The binder covers a stretch of β-sheet and adjoining loops on LolA, the outer membrane lipoprotein carrier protein of a Marinimicrobia bacterium. This surface mixes hydrophobic side chains with polar and acidic ones.

Target sequence: MKNVLWLLSMLSAGIMTQTNPWKEKFIAAMNDPKGVSISVEIQQKQFETNSIQSGTIEIFTDNHYLLDTATETVHIAGDTIQTWNKVTNQLIIDQAIEGDISIFNLITGDFKNVVFGPPIVGETLVAMDYDIPIMGYSGKMTILKNGQPKNIKIKYGPNQSVDLNINSYTKGKLVLYHTFSPRAVEVIDLRE

Starting binder, an 88-residue helical miniprotein: MESEEYLREVKKKIELILKVIEEVLGERSEEARRIRRLLKEDPREALEELKELLKSMSDEELEEIFEELSYRYGPFVFENFFNRLVNS

Backbone model:
């Protein structure tokens, strides 16, 4: 009995010391105090349709970031989401739904409701499967050993997914903040 | 599971999805209008009826709705909510 309790204690301590440092490295890389800019390619699958967009994501703080593409700018500040649809020249104002998790929550390292599987550590890359049980979502994250992301996949269902490829990572050169001044002809407020 | 606060947060999105269905899927337009009227009186029931309507649709119908939502509002505004309804 005493030897079994000691062995179980050592086993528990061993499990606890084999934590997933790669999650923390990603969070640190994406929440650098100087701010972070990544260039991305976003592939969205909805049934038979695949769309591909290129853009830039700038992360100023954990609650303040934006995505800029040829067709839109999405600006998140706290719970407020502003989307300038450049095609229709409309500003869509939205509020984050409590408890919702999307690709943007993942890119900023908001992992509160994310359950990671064991990391697969290669020579240069670390891959981690994950689930988001409250949403019924799953995916895979691939990072460099320094925490910088290379790819994030999220599956929303059998026919719906997003694949985010990160092509570059830069600290401290956040310029899109002052360019987000939409002069939209029409405002659509979804908060009402 | 759906609180009154949640229903208030999503009510406008429900309305806009129903308007897109009405405008894009002619064969579904009468049912979409009925649910949109119901939304004014009973948002909880309207949400459940929207889920059932979406479950009755083909992949082609669902794809057409999401393409129009993406055109009007950008590809991400409705992505999470629409996918949750379809897979509910």
């Amino acid at each position: 009995m005493k030897n079994v309790l000691w062995l179980l204690s050592m086993l528990s301590a061993g499990i606890m010391t084999q934590t997933n440092p790669w999650k923390e490295k990603f969070i640190a890389a994406m929440n650098d105090p100087k701010g972070v800019s990544i260039s991305v390619e976003i592939q969205q699958k909805q049934f038979e349709t695949n769309s591909i967009q290129s853009g830039t994501i700038e992360i100023f703080t954990d609650n303040h970031y934006l995505l800029d593409t040829a067709t839109e700018t999405v600006h998140i500040a706290g719970d407020t989401i502003q989307t300038w649809n450049k095609v229709t020249n409309q500003l869509i104002i939205d509020q984050a739904i409590e408890g919702d998790i999307s690709i943007f929550n993942l890119i900023t390292g908001d992992f509160k409701n994310v359950v990671f599987g064991p990391p697969i550590v290669g020579e240069t890359l670390v891959a981690m499967d994950y689930d988001i049980p409250i949403m019924g979502y799953s995916g895979k994250m691939t990072i460099l050993k320094n925490g910088q992301p290379k790819n994030i996949k999220i599956k929303y269902g059998p026919n719906q997914s997003v694949d985010l490829n990160i092509n570059s990572y830069t600290k401290g050169k956040l310029v899109l903040y002052h360019t987000f001044s939409p002069r939209a002809v029409e405002v659509i407020d979804l908060r009402e | 599971m759906e609180s009154e606060e949640y229903l208030r947060e999503v009510k406008k999105k429900i309305e806009l999805i129903l308007k897109v269905i009405e405008e894009v899927l002619g064969e579904r337009s009468e049912e979409a209008r009925r649910i949109r009227r119901l939304l004014k009186e009973d948002p909880r029931e309207a949400l459940e009826e929207l889920k059932e309507l979406l479950k009755s649709m083909s992949d082609e119908e669902l794809e057409e709705i999401f393409e129009e939502l993406s055109y009007r509002y950008g590809p991400f505004v409705f992505e999470n909510f629409f996918n949750r309804l379809v897979n509910s």

All structures and binding effects here are computed, not measured. Each mutant builds on the best design so far, and its swaps carry forward only if predicted binding improves.

## Mutant 1

Binder Tyr6, resting on target Ile97, becomes Pro. Asn80, hydrogen-bonded to target Asp100 and Tyr137, becomes Arg.

Predicted binding is far worse than at the start. Arg80 forms a salt bridge with target Asp100, but Pro6 only grazes Ile97. Proline lacks a backbone NH and may disrupt the first helix.

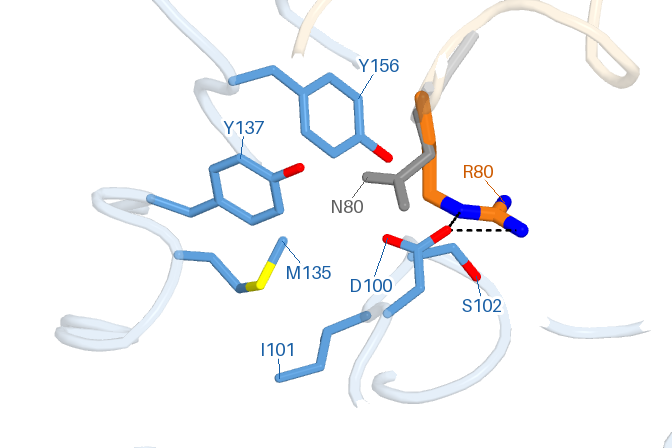
Asn80 (gray) to Arg (orange), with target residues including Asp100 and Tyr137 in blue. The close-ups each come from a single predicted structure, whose polar contacts are dashed; some don't hold up in repeat predictions, and the text doesn't count them.

## Mutant 2

The swaps are Lys13 to Arg, Glu79 to Phe and Asn87 to Val. Lys13 pairs with target Asp94, Glu79 hydrogen-bonds to target Gln44 and Tyr156, and Asn87 to target Tyr156 and Gln160.

Modelled affinity appears much lower. Arg13 keeps the salt bridge, but Phe79 and Val87 lose the hydrogen bonds. The loss at 87, or the ring's bulk at 79, may be responsible.

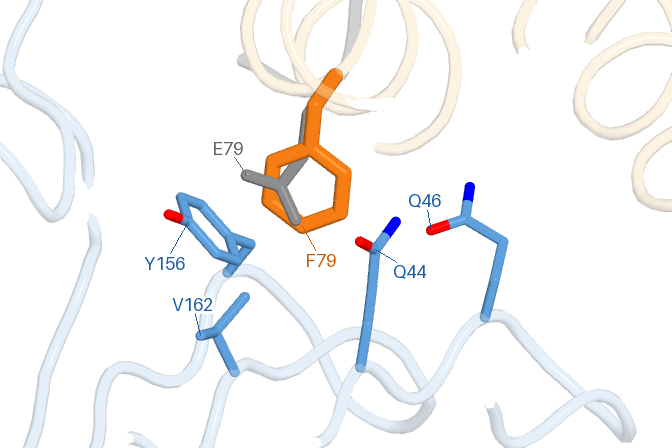
Glu79 to Phe, beside target Gln44, Tyr156 and Val162.

## Mutant 3

Glu79 to Ile and Asn80 to Arg replace side chains that hydrogen-bond to target Gln44, Tyr156, Asp100 and Tyr137.

The predicted grip neither tightens nor loosens. Ile79 lies against target Gln44 and Gln46, and Arg80 pairs with target Asp100, perhaps offsetting the lost bonds.

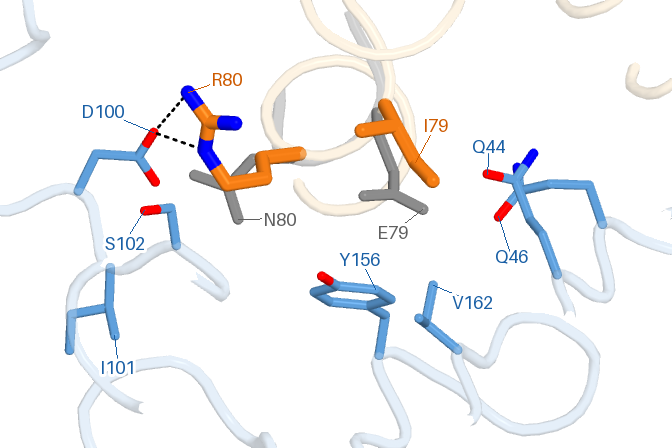
Asn80 to Arg and Glu79 to Ile, near target Asp100, Gln44 and Gln46.

## Mutant 4

Tyr73 to Trp, Phe76 to Met and Val77 to Ala alter a cluster touching target Ile188, Leu67, Phe104 and Ile92, among others.

The modelled complex shows severely impaired binding. Trp73 and Met76 still find hydrophobic partners, but Ala77 hardly reaches the target. Alanine may be too small, although no swap is tested alone.

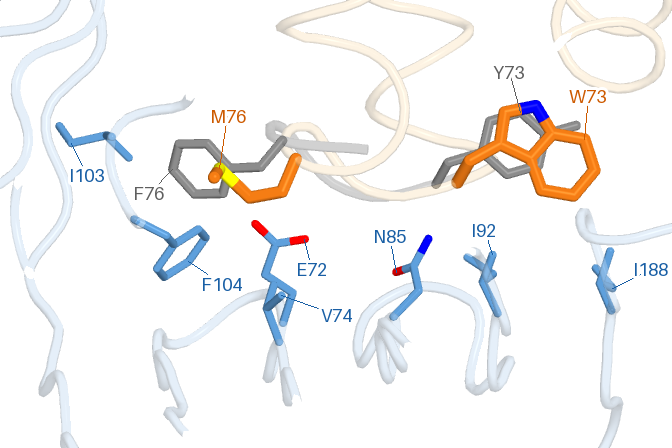
Phe76 to Met and Tyr73 to Trp, with target Val74, Ile92, Phe104 and Ile188.

## Mutant 5

This mutant combines Phe66 to Arg, Asn83 to Met and Arg84 to Lys. Phe66 leans on target Gln44 and Gln46, Asn83 hydrogen-bonds to Gln46, and Arg84 contacts target Asp100 and Met135.

The computed takeaway is that binding deteriorates sharply. Arg66 bonds to target Gln46, but Met83 does not, and Lys84 leaves target Met135. Hydrogen bonds to target Thr49 also drop away, so the damage is probably shared.

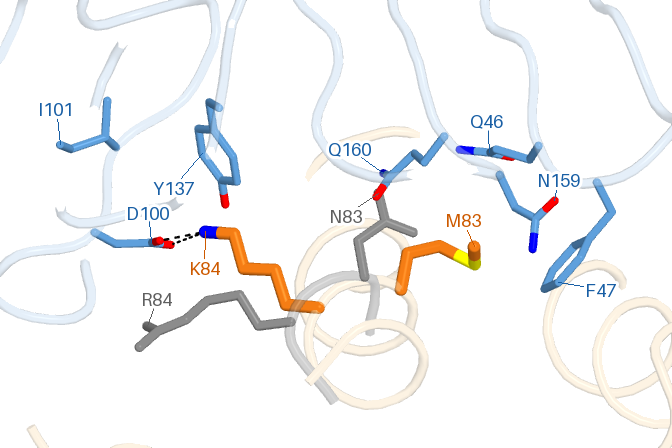
Asn83 to Met and Arg84 to Lys, near target Phe47, Asp100 and Gln160.

## Mutant 6

Asp59 to Glu and Tyr71 to Arg accompany Glu79 to Ile. Asp59 touches target Phe47, Tyr71 target Asn85 and Thr88, and Glu79 target Gln44 and Tyr156.

With these swaps, binding is expected to go down. Arg71 makes no lasting contact, and Glu59 sits near the like-charged target Glu48. Either could contribute.

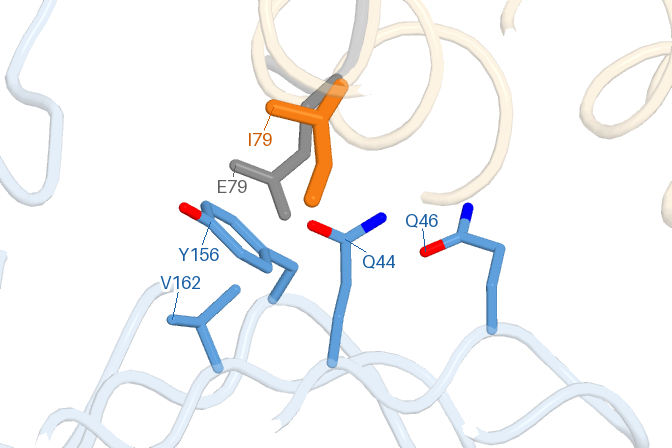
Glu79 to Ile, beside target Gln44 and Tyr156.

## Mutant 7

The swaps are Leu18 to Ala, Phe76 to Gln and Glu79 to Leu. Leu18 has no regular target partner, Phe76 sits among target Ile42, Leu67, Glu72 and Phe104, and Glu79 bonds to target Gln44 and Tyr156.

Predicted binding is better, making this the best design so far. Gln76 rests on target Leu67 and Val74, while Leu79 spans target Gln44, Gln46 and Tyr156. Leucine may fill this site without the cost of burying a charge, though the three swaps cannot be separated.

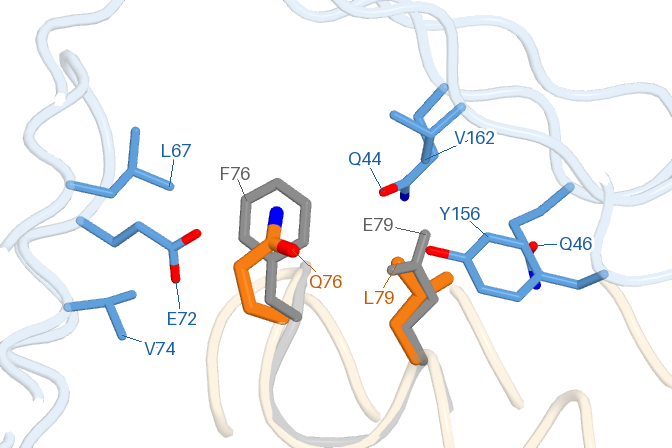
Phe76 to Gln and Glu79 to Leu, with target Leu67, Val74, Gln46 and Tyr156.

## Mutant 8

Val77, touching target Thr83, becomes Ile, and the newly placed Leu79 becomes Val.

Computed affinity seems lower than that of mutant 7. Ile77 adds contact with target Ile92, but Val79 retains only target Tyr156. Valine is probably too short to cover the neighboring glutamines.

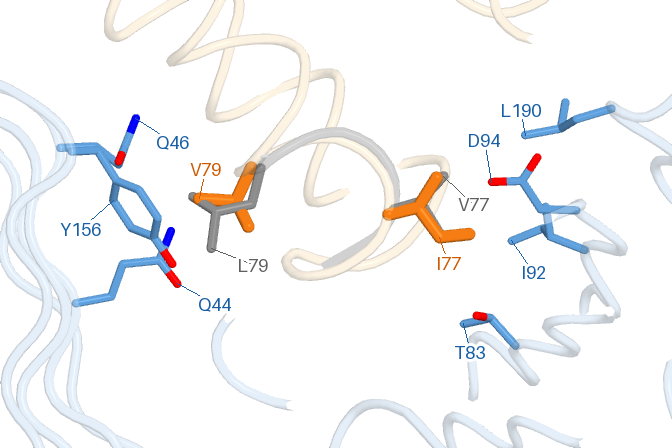
Val77 to Ile and Leu79 to Val, near target Thr83, Ile92 and Tyr156.

## Mutant 9

Glu67 to Ile, Arg72 to Tyr and Asn83 to Arg change binder residues hydrogen-bonded to target Thr49, Asn85 and Gln46, respectively.

The modelled grip loosens. Tyr72 preserves the backbone bond, but Ile67 merely brushes target Thr49, and Arg83 switches to target Gln44. Losing the original polar pairings is a plausible cause.

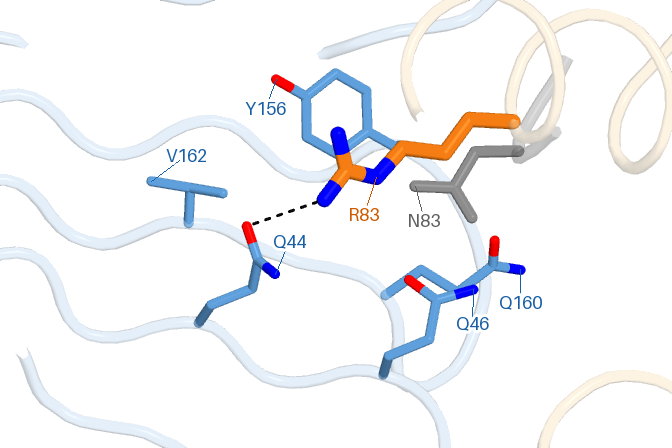
Asn83 to Arg, beside target Gln44, Gln46 and Tyr156.

## Mutant 10

Next come Glu9 to Arg, Val10 to Asn and Asn80 to Val. Glu9 bonds to the backbone of target Glu98, Val10 touches target Ile97, and Asn80 bonds to target Asp100 and Tyr137.

The complex shows essentially unchanged predicted binding. Arg9 bonds to the backbone of target Ala96, Asn10 has little contact, and Val80 meets target Asp100 and Ser102. Relief of charge repulsion at position 9 may balance the losses.

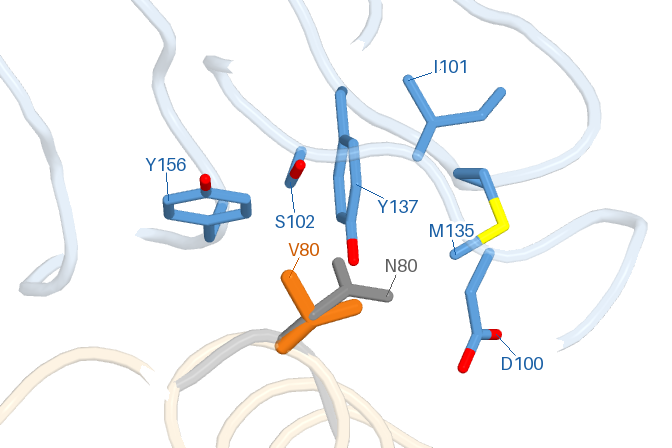
Asn80 to Val, near target Asp100, Ser102 and Tyr137.

## Mutant 11

Tyr6, on target Ile97, becomes Arg. Arg84, on target Asp100 and Met135, becomes Tyr.

The upshot is that predicted binding holds steady. Tyr84 keeps only the Met135 contact, while Arg6 picks up a salt bridge to Asp100, possibly compensating from another helix.

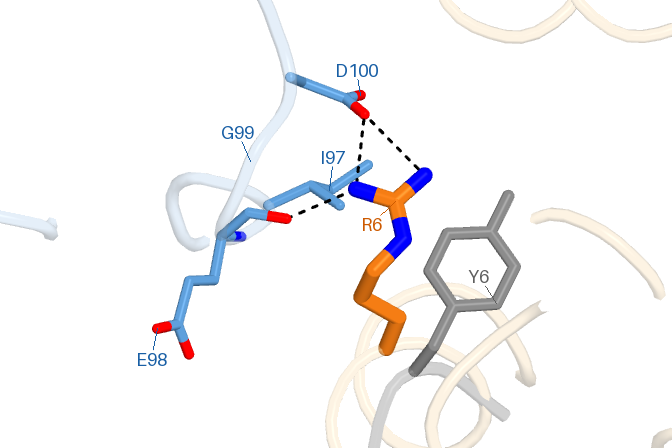
Tyr6 to Arg, with target Ile97, Glu98 and Asp100.

## Mutant 12

The swaps are Glu9 to Tyr, Arg72 to Leu and Leu79 to Thr. Glu9 bonds to target Glu98 and Arg72 to target Asn85, while Leu79 covers target Gln44, Gln46 and Tyr156.

Applying them is predicted to reduce binding. Tyr9 shifts to target Gln95, and Leu72 keeps the backbone bond. Thr79 hydrogen-bonds to target Gln44 but leaves Gln46, again suggesting that leucine's reach matters.

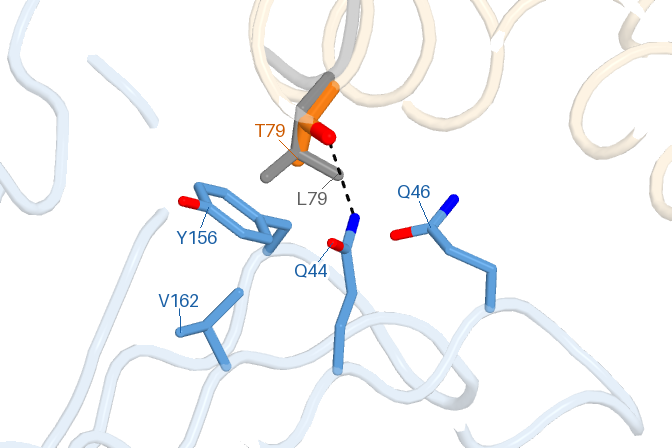
Leu79 to Thr, beside target Gln44, Gln46 and Tyr156.

## Mutant 13

Pro75, against target Glu72, becomes Ile. Val77, against target Thr83, becomes Glu.

Computed binding is better than that of mutant 7, so this becomes the best design so far. The backbones of Ile75 and Gln76 now hydrogen-bond to target Glu72, plausibly because replacing proline frees an NH. Glu77 touches target Leu190 and, despite the like charge, Asp94, leaving its contribution unclear.

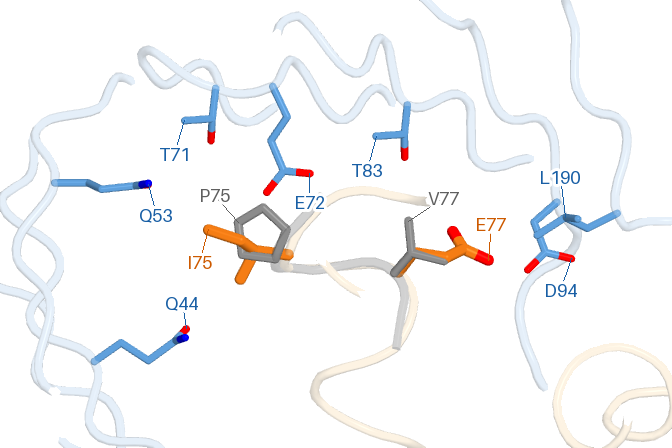
Val77 to Glu and Pro75 to Ile, near target Glu72, Asp94 and Leu190.

## Mutant 14

Glu9, bonded to target Glu98's backbone, becomes Lys. Glu60, with no stable target contact, becomes Ser.

Predicted affinity looks about the same as that of mutant 13. Lys9 only skims target Gln95 and Ala96, so losing both a hydrogen bond and a repulsion may even out.

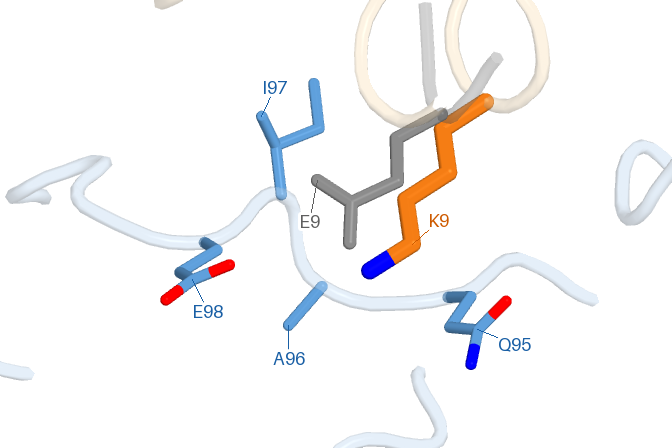
Glu9 to Lys, with target Gln95, Ala96 and Glu98.

## Mutant 15

Pro43 to Asn lies off the interface. Asp59 to Glu changes a residue touching target Phe47 and Asn159, and Arg84 to Pro one touching target Asp100 and Met135.

The predicted grip loosens greatly. Glu59 keeps the same partners, but Pro84 loses the salt bridge. Since mutant 11 tolerates tyrosine here, helix distortion or leaving Asp100 without a positive partner may explain the drop.

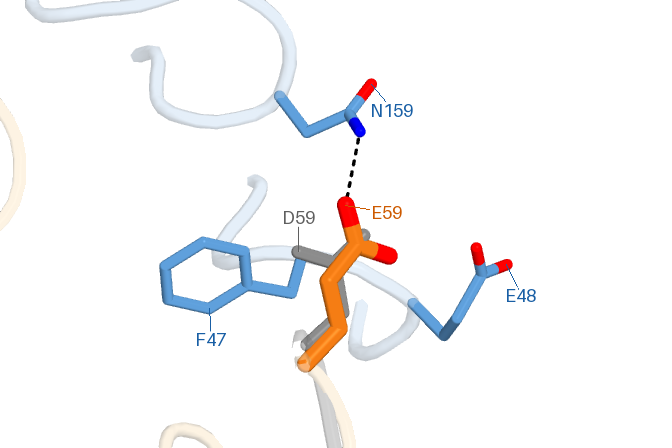
Asp59 to Glu, beside target Phe47, Glu48 and Asn159.

## What the predictions favor

The best design overall is mutant 13, carrying Leu18 to Ala, Pro75 to Ile, Phe76 to Gln, Val77 to Glu and Glu79 to Leu.

Final sequence: MESEEYLREVKKKIELIAKVIEEVLGERSEEARRIRRLLKEDPREALEELKELLKSMSDEELEEIFEELSYRYGIQEFLNFFNRLVNS

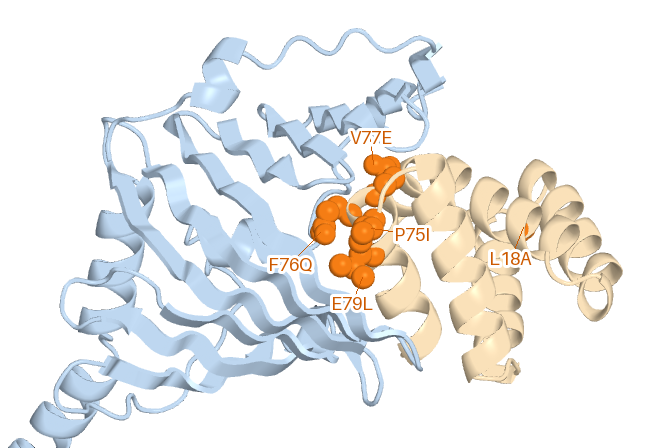
The final complex, with the target pale blue, the binder pale orange and changed side chains as orange spheres.

The binder's last helix carries much of the modelled interface. Although swaps always come in groups, the predictions favor leucine at 79, a free backbone NH at 75 facing target Glu72, hydrogen-bonding asparagines at 83 and 87, and a positive partner for target Asp100, such as Arg84. Position 76 need not be aromatic, and 9 and 80 tolerate variety. The preceding helix grips target Phe47, Thr49 and Asn85, with Glu67 and Tyr71 apparently worth keeping, while the first helix covers target Ile97 and Leu190.

The predictions argue against proline at 6 or 84, short side chains such as valine or threonine at 79, and swaps that give up the hydrogen bonds to target Thr49, Gln46 or Gln160.